# Reading a minibinder's interface with a Brevibacillus amidase domain

An arginine sits at the end of a run of alternating aspartates and glycines in a loop of our target, an amidase domain-containing protein from Brevibacillus. A 68-residue minibinder is modelled against this loop and the surface beside it. All structures and binding effects here are computed, not measured.

Target: MRVVLSQKQDGWVVEQLEECWGDGAAAPDGDEASSPSTDEEERLRLPTLVVHGAGGYDASRAIAYAERFWNRANPAYPQFTDNCTNYISQCLHAGGIPMLFSREKGRGWWMRGNGKNASWSFSWSVAHSLYLLLKSGGPPMRAVQVASVEELEPGDIICYDFDGDGRFQHNTIIVARDENNIPLVNANTTNSRMRYWEYTDSTAYTPNIRYAFFRIRGT

Starting binder: QEDPFDAWEDYIDELADEYGLDRREARRRFYELLEDTEYYDEFLRLAADDDGEERLRRFIRRLLREIR

The predicted pose of the binder on its target:
């Protein structure tokens, strides 16, 4: 017996659970408000169940979140003027990456509280701090840096050093590929949906740009 | 909220000038040193310390001298 108590029929049939997972079989207490009741699903054709992350990261859920909140705040989280990393952290967390709490802002990856009582780690809110966490390969993402964007899949993360001075200033999440298999990303702030990953049309772009590519594992 | 890296770039540039280093190269080397977990943890700990500014200035100065 397992936690597949999500309304086991007679016999703990994983196959039947997978069929029931067509809708994600909510707990009896309703859907837990796991998704705000916006009508974004009608407007957004979430691309697909592209990838179930092996090792605990569900890229499809991360992408669903990215498509829902690329242009509006989720009231469960604070909103920052410089919001790109907060948005990406929310996407990763929606994909099942657990927080790592610490009393120190410089440690872990966490956000707690709401409204004016909210607090968070630097890795949750600062682009370079998230980059360093991803590059470390440590928990909770256990990311693997790869050499090129072709090695990434939807749900994976790109970090941007626009000036080429070693500081990564922006993060994005891959949500789709175009008809030529070129990755498209979402970000916030500035609101970006299905934007070409290279960011060559951004006012922040310079010829010295450096990218870092991270596969998210989530073990 | 607070970005601990952005707040210190002017100081890094100032130290680069003092040491005769190219500013972009000094920044790049500084950020590369922070990829070491020990330096990363210390920098962020000091940046989160409300009274840590003088100690953080000394830390940054030490790191840039180690580049040379």
């Amino acid at each position: 017996m397992r936690v597949v108590l999500s309304q086991k029929q007679d016999g703990w049939v994983v196959e039947q659970l997978e069929e029931c997972w067509g809708d994600g079989a909510a707990a009896p207490d309703g859907d837990e408000a796991s998704s705000p009741s916006t009508d974004e699903e009608e407007r957004l054709r979430l691309p697909t169940l592209v990838v179930h992350g092996a090792g605990g990261y569900d890229a499809s859920r991360a992408i669903a979140y990215a498509e829902r909140f690329w242009n509006r705040a989720n009231p469960a989280y604070p909103q920052f003027t410089d919001n790109c990393t907060n948005y990406i952290s929310q996407c990763l967390h929606a994909g099942g990456i657990p927080m790592l709490f610490s009393r120190e802002k410089g440690r872990g990856w966490w956000m707690r509280g709401n409204g004016k009582n909210a607090s968070w780690s630097f890795s949750w809110s600062v682009a370079h701090s998230l980059y360093l966490l991803l590059k470390s390969g440590g928990p909770p993402m256990r990311a693997v840096q790869v050499a090129s964007v072709e090695e990434l899949e939807p749900g994976d993360i790109i970090c941007y050093d626009f000036d080429g001075d070693g500081r990564f200033q922006h993060n994005t999440i891959i949500v789709a590929r175009d008809e030529n298999n070129i990755p498209l990303v979402n970000a916030n702030t500035t609101n970006s949906r299905m934007r070409y990953w290279e960011y060559t049309d951004s006012t922040a772009y310079t010829p010295n740009i450096r990218y870092a590519f991270f596969r998210i594992r989530g073990t | 909220q607070e970005d601990p890296f952005d707040a210190w770039e002017d100081y890094i540039d100032e130290l680069a000038d003092e040491y005769g280093l190219d500013r972009r190269e000094a920044r790049r080397r500084f950020y590369e040193l922070l990829e070491d977990t020990e330096y990363y943890d210390e920098f962020l700990r000091l940046a989160a310390d409300d009274d840590g500014e003088e100690r953080l200035r000394r830390f940054i100065r030490r790191l840039l001298r180690e580049i040379r």

That arginine is the target's Arg167. Each mutant is made from the running best and compared with it. Substituted residues are always the binder's, and the partners they touch are the target's.

## 1. Y31S and E35K

Binder Tyr31 packs against target His128, Gly166 and Arg167. Binder Glu35 hydrogen-bonds to Tyr131 and touches Leu132 and Lys135. Do Y31S and E35K improve binding?

Prediction: No, they make it far worse. No reliable pose emerges. Losing a broad ring and placing a positive charge near Lys135 could each contribute.

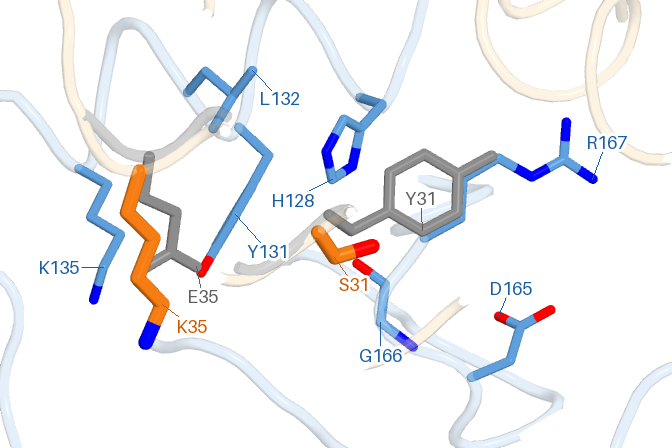
Y31S and E35K overlaid on the earlier pose near His128, Lys135 and Arg167, with old side chains gray, new ones orange and target residues blue. These views use one predicted model apiece and draw its polar contacts as dashes; the text follows the consensus of the predictions, so the two can differ.

## 2. D6A and R27K

Asp6 forms a salt bridge with Arg167, and Arg27 with Asp165. Would D6A and R27K compromise the binder's hold?

Prediction: Unlikely; the hold stays about the same. Ala6 only grazes Arg167, while Lys27 keeps its bridge. Asp6 may be dispensable because the binder's Asp3 and Glu9 also pair with Arg167.

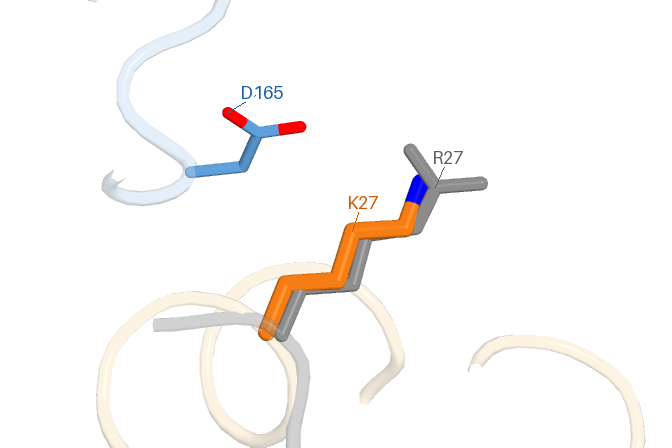
R27K beside target Asp165.

## 3. R27K and A48Q

Arg27 bridges to Asp165, while Ala48, in helix 3, has no lasting partner. Is binding lost with R27K and A48Q?

Prediction: No, it's gained, and this mutant becomes the running best. Gln48 reaches Lys105 and Phe122. Lys27 touches Asp165 without a bridge, and Glu35 trades Tyr131 and Leu132 for a bridge to Lys135. Glutamine's longer reach is a plausible cause, though it is not tested alone.

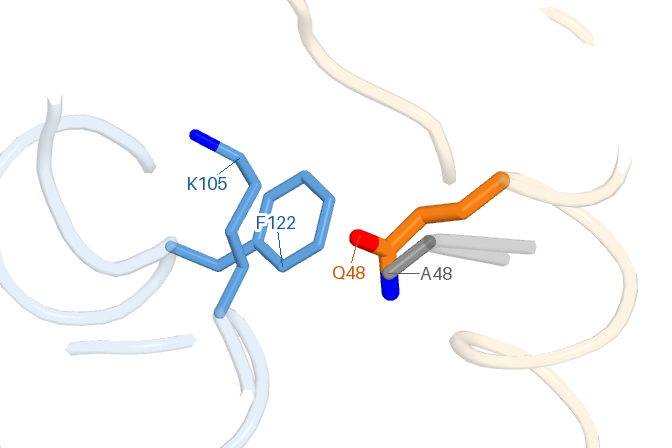
A48Q beside target Lys105 and Phe122.

## 4. E9I, E35D and L44F

Glu9 pairs with Arg167 but lies near the like-charged Asp165. Glu35 pairs with Lys135, and Leu44 rests on Phe122. If we make E9I, E35D and L44F, do we lose affinity?

Prediction: Yes, affinity falls sharply. Asp35 and Phe44 keep their partners, but Ile9 can only pack against Arg167. Asp3 also loses its bridge there, and Tyr31 leaves His128. Weaker charge pairing around Arg167 may be partly responsible.

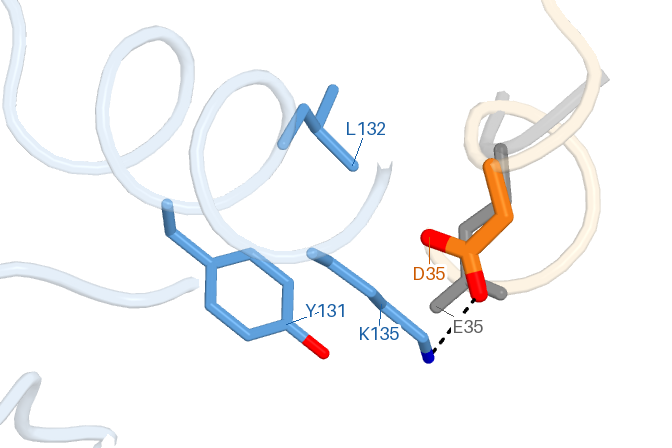
E35D near target Tyr131, Leu132 and Lys135.

## 5. E2P, Y31W and L44Y

Glu2 brushes Phe122 and Val126, Tyr31 lies against His128, Gly166 and Arg167, and Leu44 meets Phe122. How would E2P, Y31W and L44Y change the interaction?

Prediction: They would weaken it greatly. Pro2 still skims Phe122, and Trp31 loses His128. Tyr44 adds contact with Gly106 and hydrogen-bonds to Ser129, which the binder's Tyr40 releases. The larger rings may disturb the fit despite making new contacts.

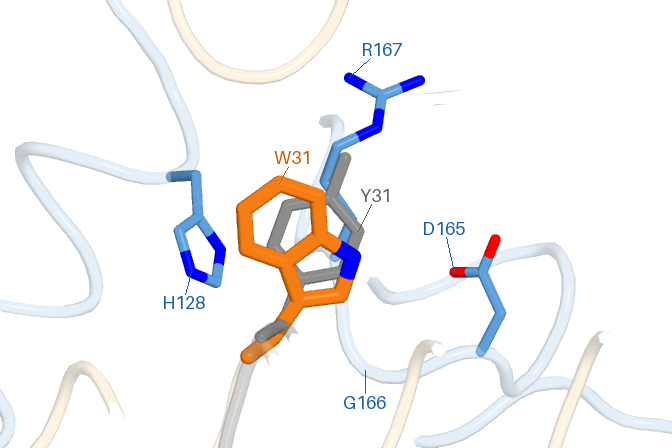
Y31W near target His128, Gly166 and Arg167.

## 6. Q1E, D3T and L44R

Gln1 touches Phe80, Asp3 pairs with Arg167 near the like-charged Asp82, and Leu44 contacts Phe122. Do Q1E, D3T and L44R improve binding?

Prediction: No, it becomes much worse. The model cannot place the binder with confidence. Threonine gives up a salt bridge, and Arg44 brings positive charge toward Lys105 and Arg107; either could hurt.

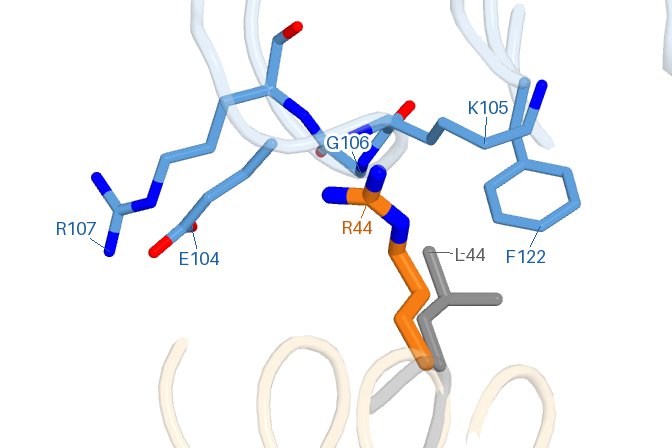
L44R overlaid on the earlier pose near target Lys105, Arg107 and Phe122.

## 7. K27Y and Y40H

Lys27 lies against Asp165. Tyr40 hydrogen-bonds to Ser129 and packs against Leu132. Would K27Y and Y40H compromise the hold?

Prediction: Yes, probably severely. No dependable pose is found. Tyr27 offers the acidic loop no positive charge, and the shorter His40 may not span its predecessor's partners.

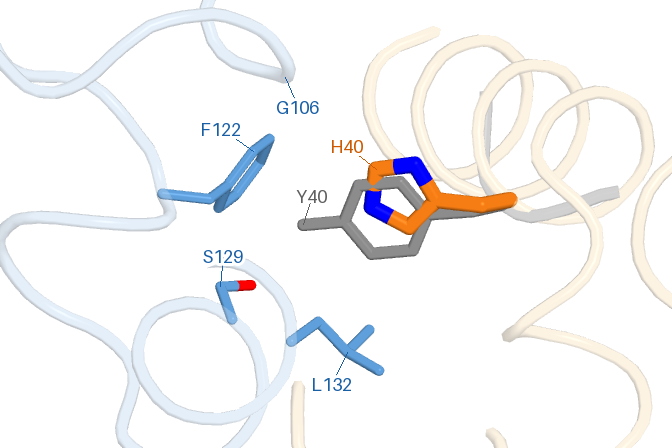
Y40H overlaid on the earlier pose near target Ser129 and Leu132.

## 8. Y31R, L44A and Q48D

Tyr31 contacts His128, Gly166 and Arg167. Leu44 and Gln48 share Phe122, with Gln48 also touching Lys105. Is binding lost with Y31R, L44A and Q48D?

Prediction: Yes, it declines steeply. The binder's placement becomes uncertain. Arg31 could repel Arg167, while the shorter Ala44 and Asp48 probably leave Phe122 less covered.

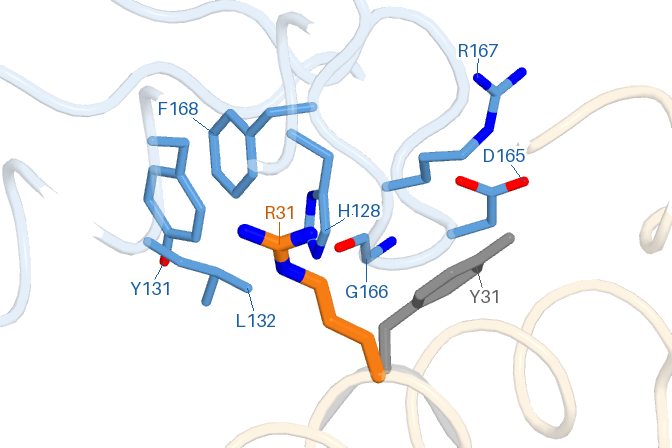
Y31R overlaid on the earlier pose near target His128, Gly166 and Arg167.

## 9. P4E and E35H

Pro4 sits against Phe122, and Glu35 bridges to Lys135. If we make P4E and E35H, do we lose affinity?

Prediction: Yes, a great deal. No convincing complex forms. Glu4 puts charge against a nonpolar ring, and His35 lacks the negative charge that complements Lys135, so both are suspects.

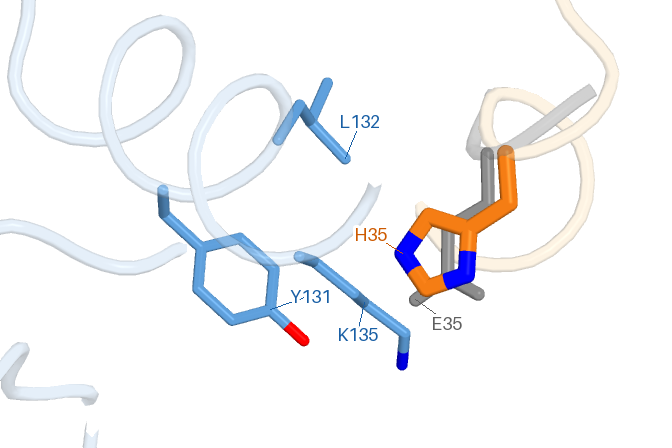
E35H overlaid on the earlier pose near target Tyr131, Leu132 and Lys135.

## 10. R24K and D41N

Arg24 hydrogen-bonds to the Asp163 backbone and packs along Gly164 and Asp165. Asp41 pairs with Arg107. How would R24K and D41N change the interaction?

Prediction: They would weaken it. Lys24 keeps the packing but misses the hydrogen bond, and Asn41 merely grazes Gly106 and Arg107. Glu35 also loses its bridge. Arginine's longer, branched tip may suit the loop backbone better than lysine's single amine.

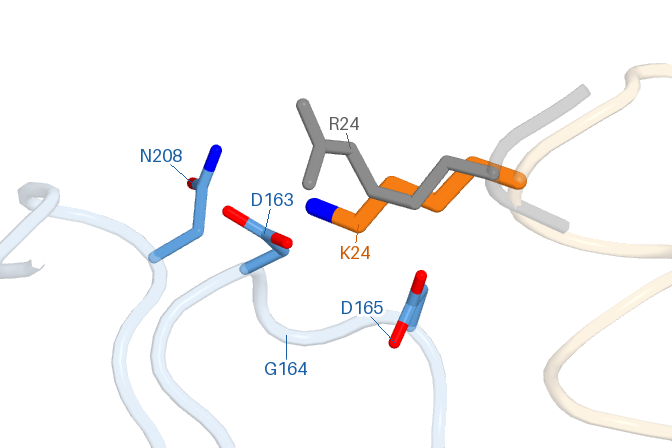
R24K beside target Asp163, Gly164 and Asp165.

## 11. Q1I and D41S

Gln1 touches Phe80, and Asp41 bridges to Arg107. Do Q1I and D41S improve binding?

Prediction: No, they're roughly neutral. Neither new residue keeps a regular partner, and Glu35's bridge goes too. The Asp41 bridge therefore looks optional, which points tentatively to R24K as the larger cost in mutant 10.

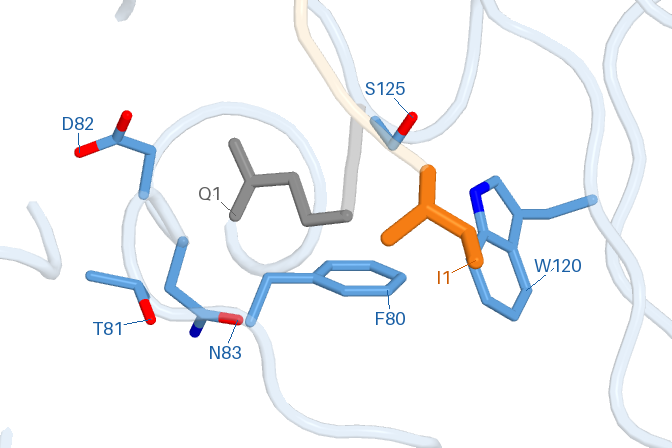
Q1I near target Phe80 and Trp120.

## 12. R28T and L44K

Arg28 hydrogen-bonds to the backbones of Gly164 and Asp165, close to the like-charged Arg210. Leu44 rests on Phe122. Would R28T and L44K compromise the hold?

Prediction: Yes, likely by a wide margin. The model settles on no clear pose. Threonine may be too short to reach Gly164, and lysine probably suits Phe122 and its basic neighbours poorly.

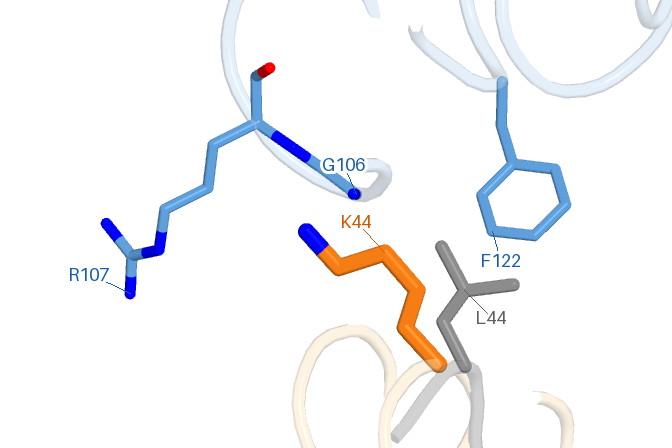
L44K overlaid on the earlier pose near target Gly106, Arg107 and Phe122.

## 13. D10P, E18R and R65E

Asp10 and Glu18 in helix 1, and Arg65 in helix 4, make no sustained target contact. Is binding lost with D10P, E18R and R65E?

Prediction: No, it's gained, and all three substitutions enter the running best. The new residues also stay off the target, but Asp3 now touches Val126 and Lys27 bridges to Asp165. A shift in the binder's own shape is possible; the contacts do not reveal which substitution helps.

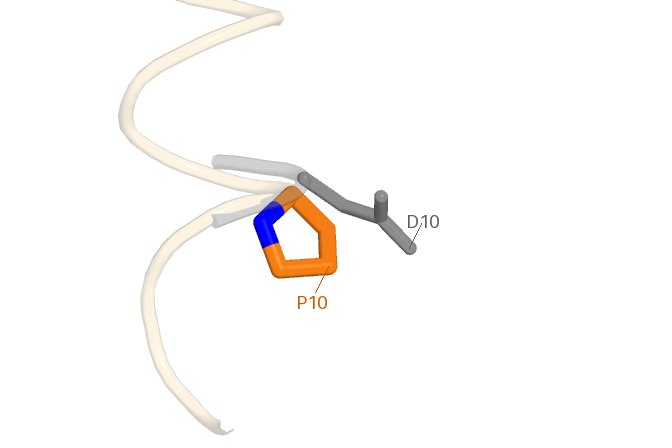
D10P, with no target residue close enough to draw.

## 14. Q1T, F5L and K27Y

Gln1 now touches Trp120, Phe5 packs against Val126, His128 and Arg167, and Lys27 pairs with Asp165. If we make Q1T, F5L and K27Y, do we lose affinity?

Prediction: Yes, it drops sharply. No trustworthy pose remains. Tyr27 again forfeits a positive charge, and Leu5 may fill less of the space the ring occupies.

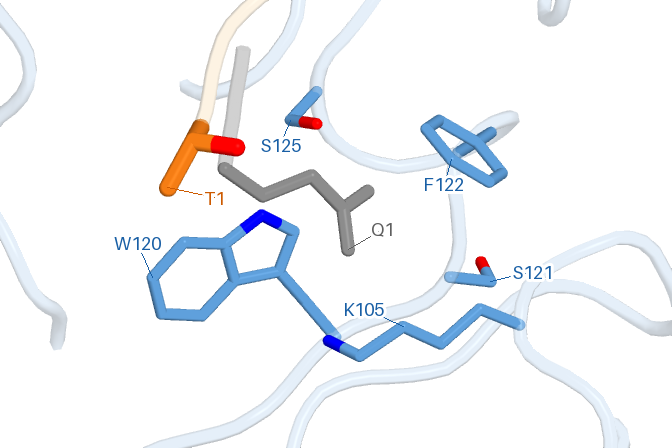
Q1T overlaid on the earlier pose near target Trp120 and Phe122.

## 15. E9D, R24F and L44M

Glu9 pairs with Arg167, Arg24 lines the loop from Asp163 to Asp165, and Leu44 meets Phe122. How would E9D, R24F and L44M change the interaction?

Prediction: They would weaken it severely. The binder finds no definite position. Phenylalanine cannot donate arginine's hydrogen bond, although the shorter Asp9 or more flexible Met44 may also matter.

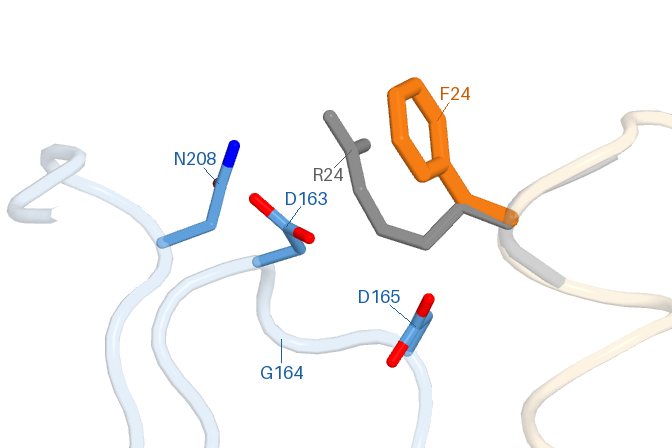
R24F overlaid on the earlier pose near target Asp163, Gly164 and Asp165.

## 16. F5Q, L34I and E35M

Phe5 contacts Val126, His128 and Arg167, Leu34 brushes Leu132, and Glu35 pairs with Lys135. Do F5Q, L34I and E35M improve binding?

Prediction: No, they make it far worse. The complex cannot be modelled reliably. Losing both a ring and a complementary charge could explain this, and isoleucine's branching may strain helix 2.

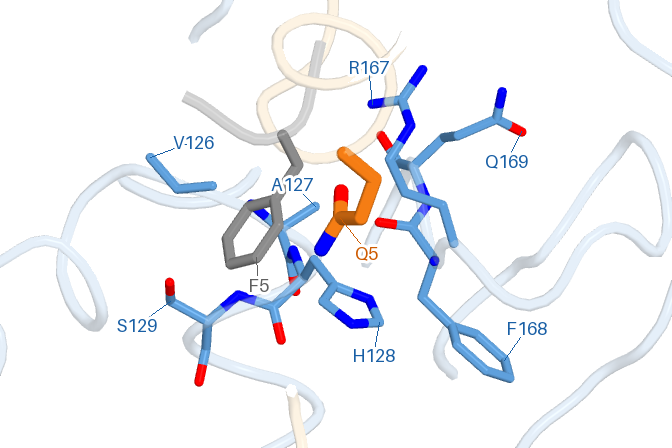
F5Q overlaid on the earlier pose near target Val126, His128 and Arg167.

## 17. F5Y, D6A and K27R

Phe5 packs against Val126, His128 and Arg167. Asp6 bridges to Arg167, and Lys27 to Asp165. Would F5Y, D6A and K27R compromise the hold?

Prediction: Unlikely; it stays about the same. Tyr5 keeps Val126 and His128 and trades Arg167 for a hydrogen bond to Ser129. Ala6 only skims Arg167, and Arg27 retains the bridge. Keeping a ring at 5 and a positive charge at 27 may be what matters.

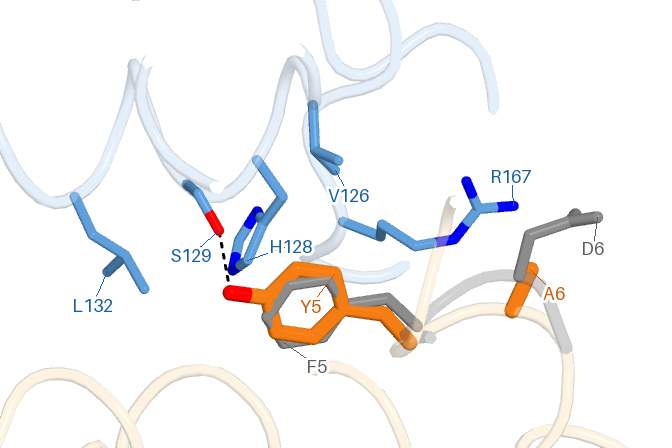
F5Y and D6A near target Val126, His128, Ser129 and Arg167.

## 18. E2Q and L34A

Glu2 lightly touches Phe122 and Val126, as Leu34 does Leu132. Is binding lost with E2Q and L34A?

Prediction: Yes, it declines greatly. Gln2 still brushes Phe122, and Ala34 Leu132. Gln48 leaves Lys105, while Glu35 regains Tyr131 and Leu132. These small shifts do not explain the loss; Leu34 may support the binder's own fold.

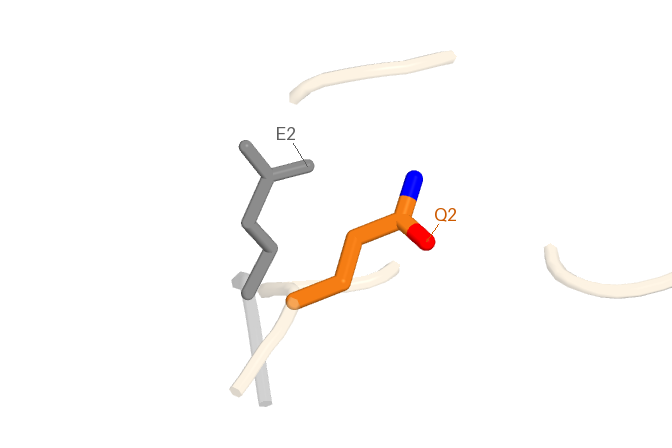
E2Q, with no target residue near enough to show.

## The resulting design

Mutant 13 is the overall best, carrying D10P, E18R, R27K, A48Q and R65E. It is predicted to bind better than the starting binder, with a confidently modelled interface.

Final binder: QEDPFDAWEPYIDELADRYGLDRREAKRRFYELLEDTEYYDEFLRLAQDDDGEERLRRFIRRLLEEIR

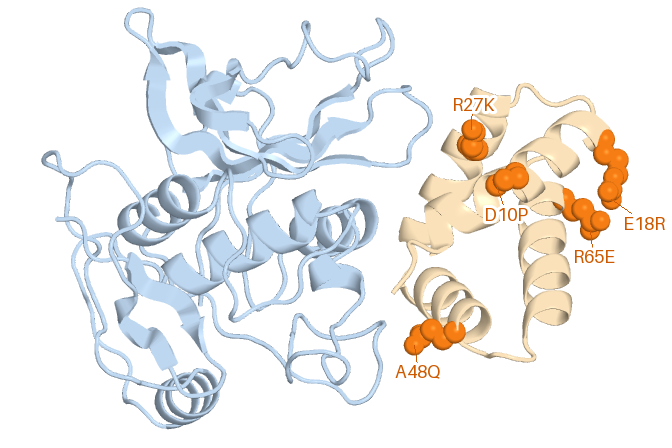
The whole final complex, with the target pale blue, the binder pale orange and side chains that differ from the start as orange spheres.

## What this target wants

At the target's Asp163–Arg167 loop, the predictions favor arginines at binder positions 24 and 28, lysine or arginine at 27, and acids at 3 and 9 facing Arg167. Beside His128, they favor phenylalanine or tyrosine at 5 and tyrosine at 31. Around Phe122, they favor Pro4, Leu44 and Gln48, with Tyr40 facing Ser129 and Leu132, and Glu35 facing Lys135. Binder Gln1, Asp6 and Asp41 appear more forgiving.

The predictions argue against aromatic residues at 24 or 27, losing the ring at 5, and replacing Tyr31, Leu34, Glu35 or Leu44, even conservatively. Every mutant combines substitutions, so these preferences for individual positions remain inferences.